Client: The target is a phage tail protein from the Terrabacteria group.

Target sequence: MQHAVITELETSLAFDAEIDNPPSVKENFTTVFIDGNEVKRPDAVQHNGLINIVPQNPSSKIKSFIQNWASSRKKIRIMLDNGSTMYLLEGCYIRKMATENFSITIYYNSFKEA

Starting minibinder: MKKTILKINKKEMEIIYDGKTYTAKMDEEEGIDLLKIIYDNEGKEAGEMLLRKLNFLYEVYENNEEMSKILSKLIDKLKKYIEKQ

In silico complex, binder last:
């Protein structure tokens, strides 16, 4: 887990969190057989992904934001800054939420980084 | 290298640097003074990182006129400060 600040871009609402992995590009491989030999061939590059976010000492405003986002399943844009790199995550929605600590798993459709 | 996290909205800027939190109101003077302090204490590498993040934010907020104007002014003033060093 690493520390990051999460910002919802429309409202500029921000909170501190721990995240498991920053966004990354993923290479996929398909296994095929050529002349009886197993060969791994590059497939489409994946720009989407999942991030687990654990809010740190969230205010009631942040808790409400997360609850409303989870119930609406609205797709939003999120900024994520881990101190080394700033990321813009596009098409983000909550896959699941833990009600006891407001930890979330979010899907992002794509990202940019600086 | 020390990490710098930048939180900005139209009312305030917060910089988390080396585990310390610095806050300034988003009038032009307090905001740029905070950036100058970080540059002065940490040098050229920190200033370049701040400029990269500010430029990225400027792109992200391109359709928000209020935020774009604030970011543009901060970027211009920080560049000029760095050039004078």
């Amino acid at each position: 887990m690493q520390h990051a600040v999460i910002t919802e871009l429309e409202t500029s609402l921000a909170f501190d969190a721990e995240i498991d992995n920053p966004p990354s590009v993923k290479e996929n491989f398909t296994t095929v057989f050529i002349d009886g030999n197993e060969v791994k061939r590059p497939d489409a590059v994946q720009h989407n992904g999942l991030i687990n976010i654990v809010p740190q000492n969230p205010s009631s405003k942040i808790k409400s934001f997360i609850q409303n986002w989870a119930s609406s399943r609205k797709k939003i844009r999120i900024m994520l800054d881990n101190g080394s790199t700033m990321y813009l995550l596009e098409g983000c929605y909550i896959r699941k939420m833990a009600t006891e600590n407001f930890s979330i798993t979010i899907y992002y459709n794509s990202f940019k980084e600086a | 290298m020390k990490k710098t996290i930048l939180k900005i909205n139209k009312k305030e800027m917060e910089i988390i640097y080396d585990g310390k939190t610095y806050t300034a109101k988003m009038d032009e003077e307090e905001g740029i003074d905070l950036l100058k302090i970080i540059y002065d204490n940490e040098g050229k590498e920190a200033g370049e990182m701040l400029l990269r993040k500010l430029n990225f934010l400027y792109e992200v907020y391109e359709n928000n006129e209020e935020m774009s104007k604030i970011l543009s002014k901060l970027i211009d003033k920080l560049k000029k400060y760095i050039e004078k060093q």

Consultant: The structures and binding effects are all computed, not measured, and may be mistaken.

Client: What does Ile8 to Val do in the binder's first strand?

Consultant: The predicted effect is neutral. Either side chain only grazes the target's Ser12, so losing a carbon seems to matter little. The starting design remains the reference, the one to beat.

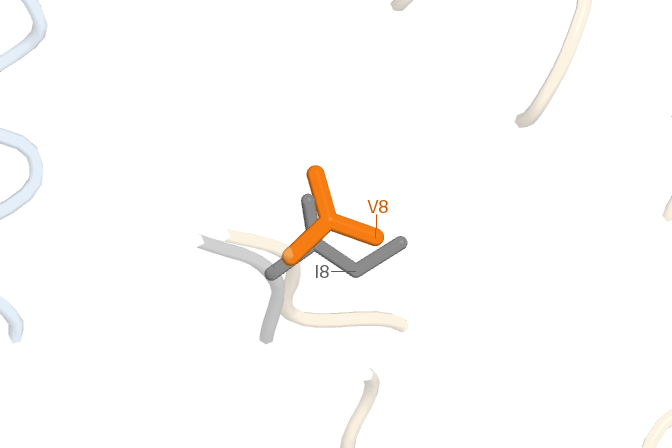
Ile8 to Val, with the old side chain gray and the new one orange; target residues, blue in the close-ups, are too distant to appear here. These views use one predicted model apiece and draw its polar contacts as dashes; some don't hold up in repeat predictions, and the text doesn't count them.

Client: And Phe56 to Tyr, in the second helix?

Consultant: That is a large predicted loss. Phe56 lies against the target's Met79, Met86, Tyr87, Leu88 and Lys112 through Ala114, whereas the variant has no reliable placement. This largely nonpolar patch may lack room for the added hydroxyl.

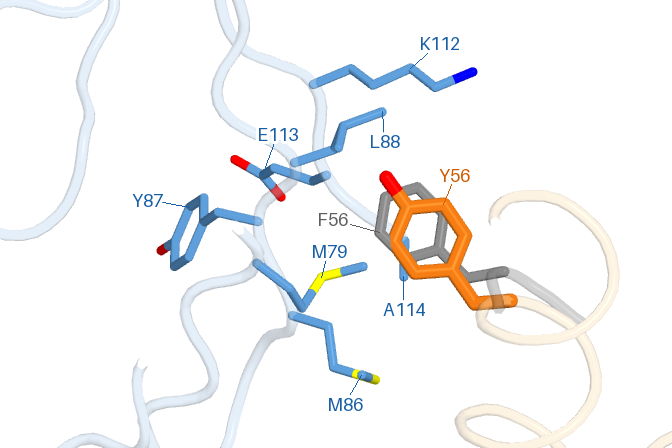
Phe56 to Tyr, with target residues including Met79, Met86 and Leu88.

Client: How about Asn9 to Tyr, in the first strand?

Consultant: The predicted effect is negative. Asn9 brushes the target's Ser12, and Tyr extends that faint contact to Ala14. Binder Lys7 also gains a salt bridge to target Asp16, so the contacts leave the loss unexplained.

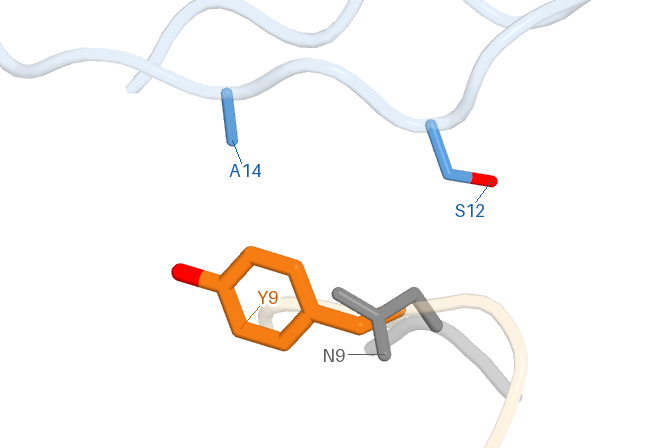
Asn9 to Tyr, beside target Ser12 and Ala14.

Client: What about Phe56 to Leu?

Consultant: It is predicted to boost binding greatly, and becomes the reference. Leu keeps the target's Met86, Leu88 and Ala114 while giving up the ring's other contacts. Binder Glu59 now rests against target Lys112 and forms a salt bridge with it. Meanwhile, binder Lys53 loses its hydrogen bond to the target's Gly83 backbone, and binder Val60 leaves target Met79. A smaller hydrophobic side chain may let the helix settle better, which would also fit the result with Tyr.

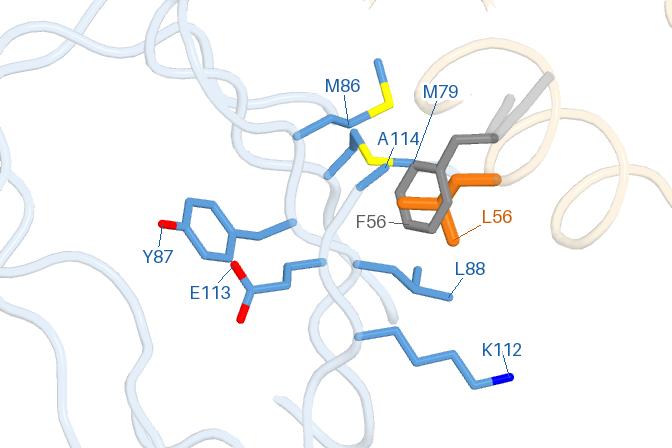
Phe56 to Leu, with target residues including Met86, Leu88, Lys112 and Ala114.

Client: With Leu56 in place, what does Arg52 to Gln do in that helix?

Consultant: It brings a large predicted loss. Both residues lie against the target's Ala114, so the contacts do not show why. Arginine's length or positive charge may matter.

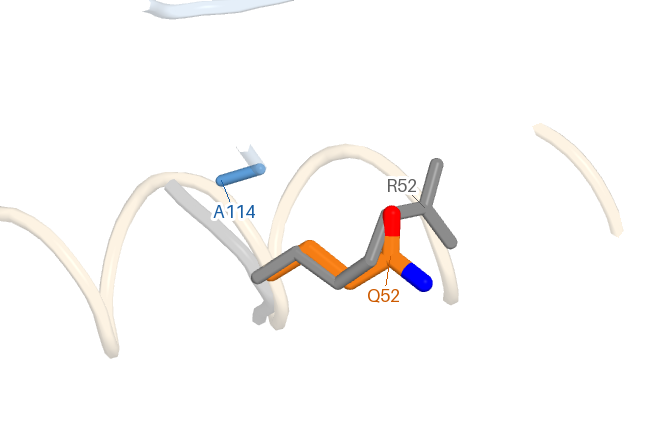
Arg52 to Gln, beside target Ala114.

Client: What happens with Lys7 to Glu, in the first strand?

Consultant: Binding is predicted to diminish sharply. Lys7 leans on the target's Val5, but the variant finds no dependable position on the target. Glu has a shorter hydrocarbon stem and a negative charge, probably a poor match for that nonpolar neighbor.

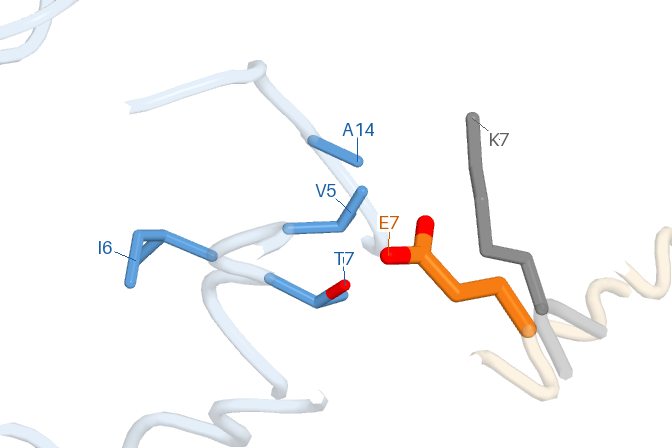
Lys7 to Glu, overlaid on the reference pose, with target Val5, Ile6, Thr7 and Ala14.

Client: And next door, Leu6 to Arg?

Consultant: The predicted effect is strongly negative. Leu6 hydrogen-bonds through its backbone to the target's Asp81, and with Arg the binding arrangement becomes uncertain. Arg has the same backbone groups, so perhaps its long, charged side chain disturbs the packing that positions the strand.

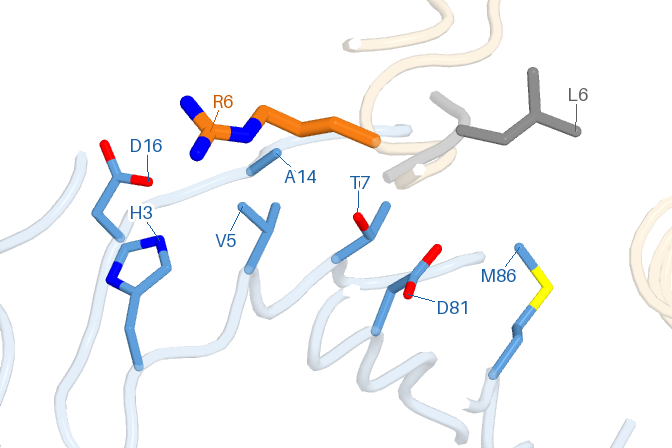
Leu6 to Arg, overlaid on the reference pose, with target residues including Val5, Asp81 and Met86.

Client: How does Val60 to Tyr fare in the second helix?

Consultant: It gives a predicted loss. Tyr keeps valine's contacts with the target's Leu9 and Leu88 and also reaches Arg77. Binder Leu56 picks up target Glu113, and binder Tyr61 picks up target Leu9. Despite this added contact, a compact side chain seems to suit the space by the target's leucines better.

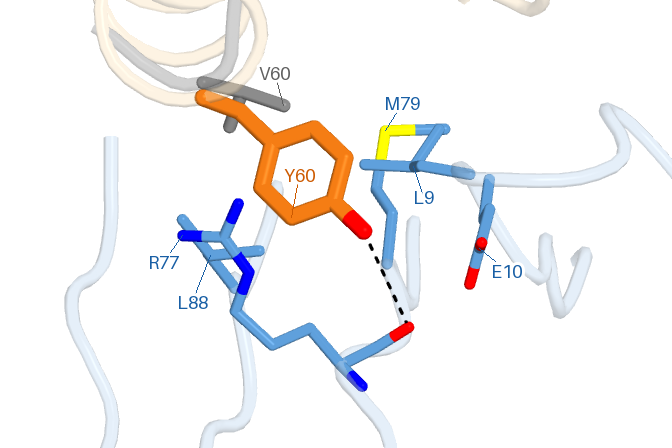
Val60 to Tyr, with target residues including Leu9, Arg77 and Leu88.

Client: What about its neighbor, Glu59 to Met?

Consultant: That is predicted to diminish binding. Met still touches the target's Lys112 but cannot form glutamate's salt bridge, suggesting that the charge pairing is useful.

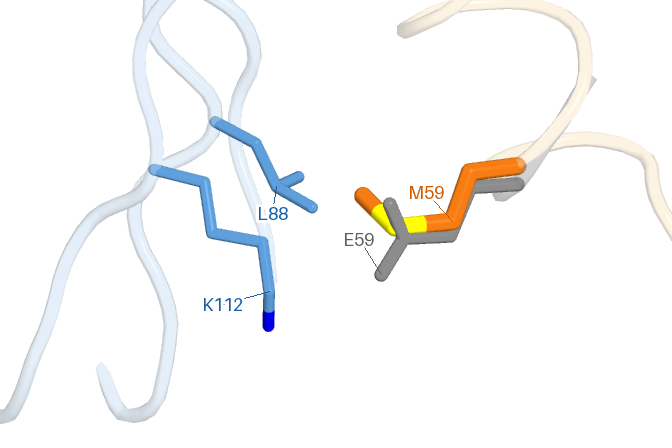
Glu59 to Met, with target Leu88 and Lys112.

Client: And Ile16 to Tyr, in the second strand?

Consultant: The predicted loss is large. Ile16 only skims the target's Val5, and Tyr makes no lasting contact with the target. So small a difference hardly explains the result, though the ring might disrupt the binder's own packing.

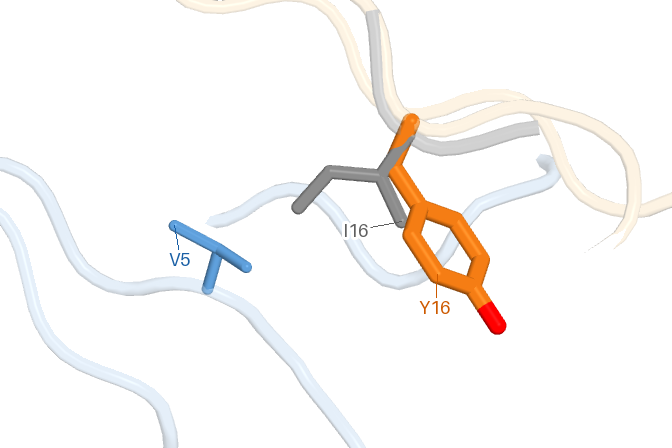
Ile16 to Tyr, near target Val5.

Client: What does Asn9 to His do?

Consultant: Its predicted effect is strongly negative. His keeps the light touch on the target's Ser12 and adds one on Thr11, while binder Lys53 regains its hydrogen bond to the target's Gly83 backbone. These contacts offer no cause, but both rings tried here fare worse than the smaller Asn.

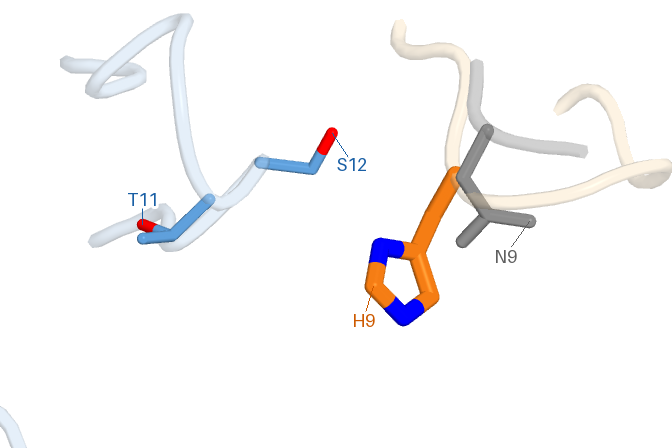
Asn9 to His, beside target Thr11 and Ser12.

Client: How about Met49 to His?

Consultant: This mutation is predicted to diminish binding greatly. Met49, in the second helix, has only glancing contact with the target's Ser84. His sits more firmly against it and hydrogen-bonds to its backbone. Possibly that does not make up for losing a flexible, nonpolar side chain.

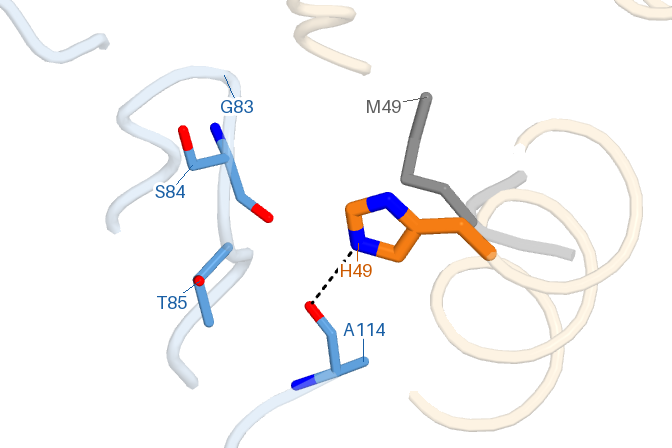
Met49 to His, with target Gly83, Ser84, Thr85 and Ala114.

Client: And Ile5 to Gln, in the first strand?

Consultant: It is a large predicted loss. Ile5 nestles against the target's Val5, Asp81, Asn82 and Gly83. Gln keeps those neighbors and hydrogen-bonds to the target's His3 and Asp81 backbone. Binder Lys53 also lies closer against target Asp81 and bonds to the Gly83 backbone, and binder Tyr61 bonds to target Ser12. Polar groups must shed water to form such bonds, so isoleucine's hydrophobic fit may be worth more.

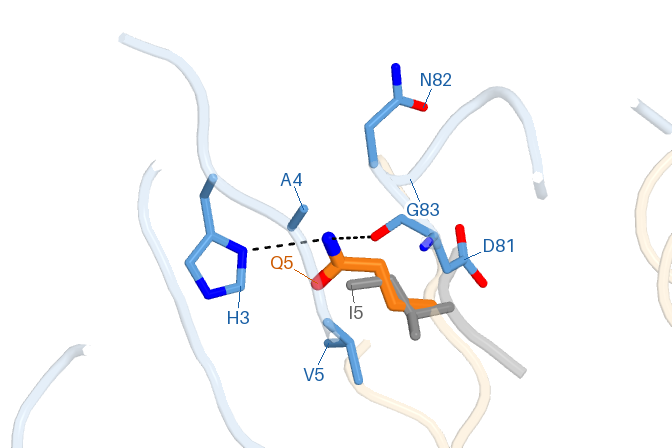
Ile5 to Gln, with target residues including His3, Val5, Asp81 and Gly83.

Client: What happens with Lys7 to Asn?

Consultant: The predicted effect is strongly negative. Lysine's firm contact with the target's Val5 gives way to faint ones with Val5, Thr7 and Ala14, although binder Lys53 recovers its bond to the target's Gly83 backbone. Like Glu, Asn probably offers Val5 too little nonpolar surface.

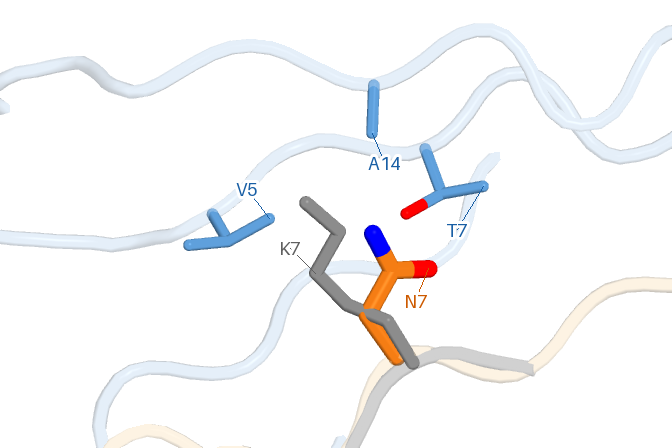
Lys7 to Asn, with target Val5, Thr7 and Ala14.

Client: In the second helix, what about Lys53 to Gln?

Consultant: That brings a large predicted loss. Lys53 forms a salt bridge with the target's Asp81 and lies against Met86, whereas the variant cannot be placed with confidence. Gln can hydrogen-bond, but lacks the charge that likely anchors this spot.

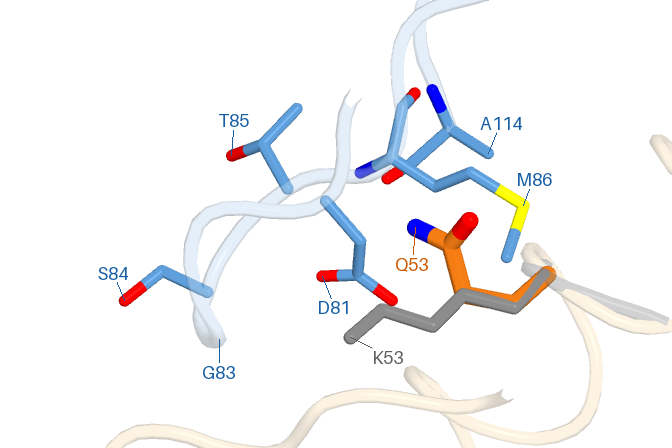
Lys53 to Gln, overlaid on the reference pose, with target residues including Asp81 and Met86.

Client: And Lys53 to Pro?

Consultant: Binding is predicted to diminish steeply, again with no trustworthy arrangement. Pro cannot pair with the target's Asp81, and it may also distort the helix because it has no backbone hydrogen to donate.

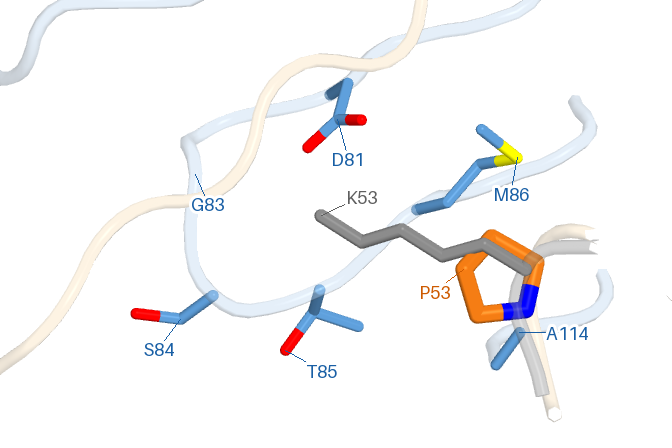
Lys53 to Pro, overlaid on the reference pose, with target residues including Asp81 and Met86.

Client: What about Lys53 to Met?

Consultant: It too is a large predicted loss, with the binder's position unresolved. Met resembles lysine's stem and could in principle lie against the target's Met86. All three replacements remove the positive charge, which points to the salt bridge with target Asp81 as the key feature.

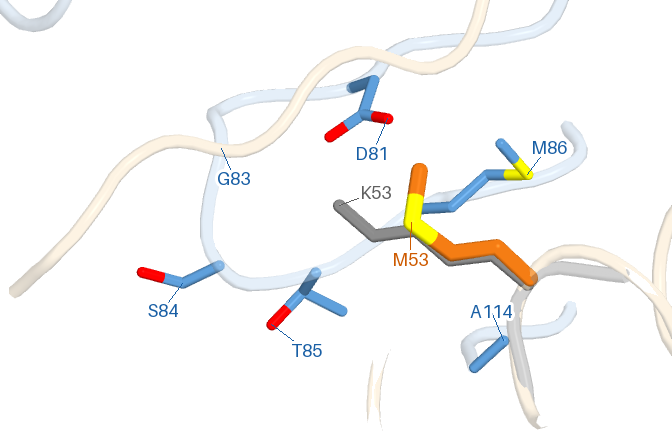
Lys53 to Met, overlaid on the reference pose, with target residues including Asp81 and Met86.

Client: How does Lys7 to Leu fare?

Consultant: It is a large predicted gain, and becomes the reference. Leu rests on the target's Val5 just as Lys does, so the improvement probably comes from the character of that contact. Leu offers hydrocarbon with no charge to bury, Lys offers a hydrocarbon stem with a charged tip, and Glu and Asn offer the least nonpolar surface.

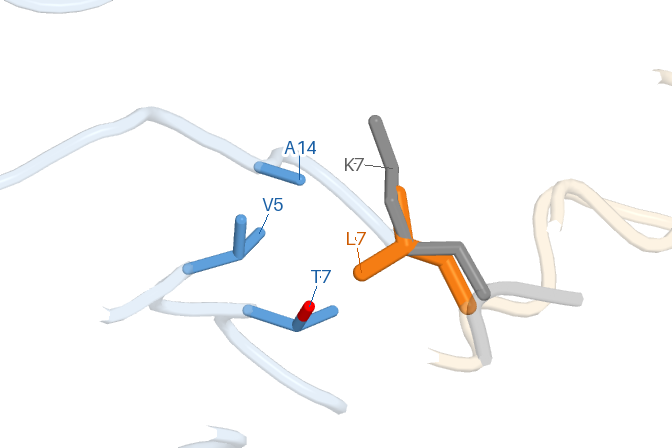
Lys7 to Leu, with target Val5, Thr7 and Ala14.

Client: Which design is best overall?

Consultant: The one carrying Phe56 to Leu and Lys7 to Leu. It has a confidently modelled interface and a large predicted gain over the start.

Final sequence: MKKTILLINKKEMEIIYDGKTYTAKMDEEEGIDLLKIIYDNEGKEAGEMLLRKLNLLYEVYENNEEMSKILSKLIDKLKKYIEKQ

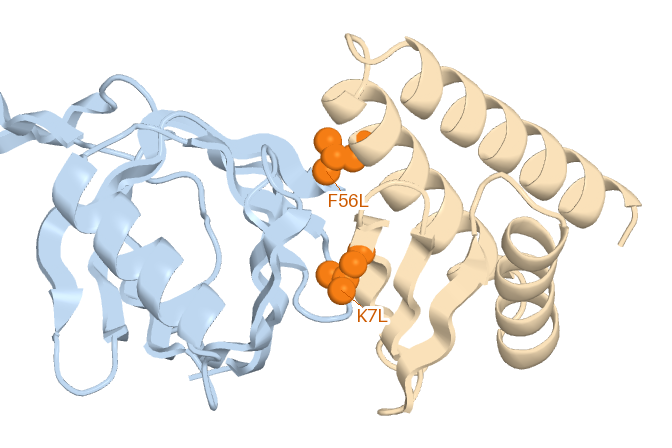
The final complex, with the target pale blue, the binder pale orange and the side chains that differ from the start as orange spheres.

Client: So what does this target want from a binder?

Consultant: The predictions favor a strand and a helix working together. In the strand, the backbones of binder Thr4 and Leu6 hydrogen-bond to target Gly83 and Asp81, respectively, while hydrophobic Ile5 and Leu7 cover target Val5. In the helix, binder Leu56, Leu57 and Val60 cover the nonpolar patch of target Leu9, Met86, Leu88 and Ala114, with compact aliphatic side chains preferred at 56 and 60. Complementary charges flank that patch: binder Lys53 for target Asp81 and, less critically, binder Glu59 for target Lys112. The predictions also favor keeping the binder's Leu6, Asn9, Ile16, Met49 and Arg52, for less clear reasons, while position 8 accepts Ile or Val.

They argue against removing the charge at binder position 53, placing short polar or acidic side chains against target Val5, and introducing the rings tried at binder positions 9, 16, 49, 56 and 60. Extra contacts or hydrogen bonds alone are no sign of better predicted binding here.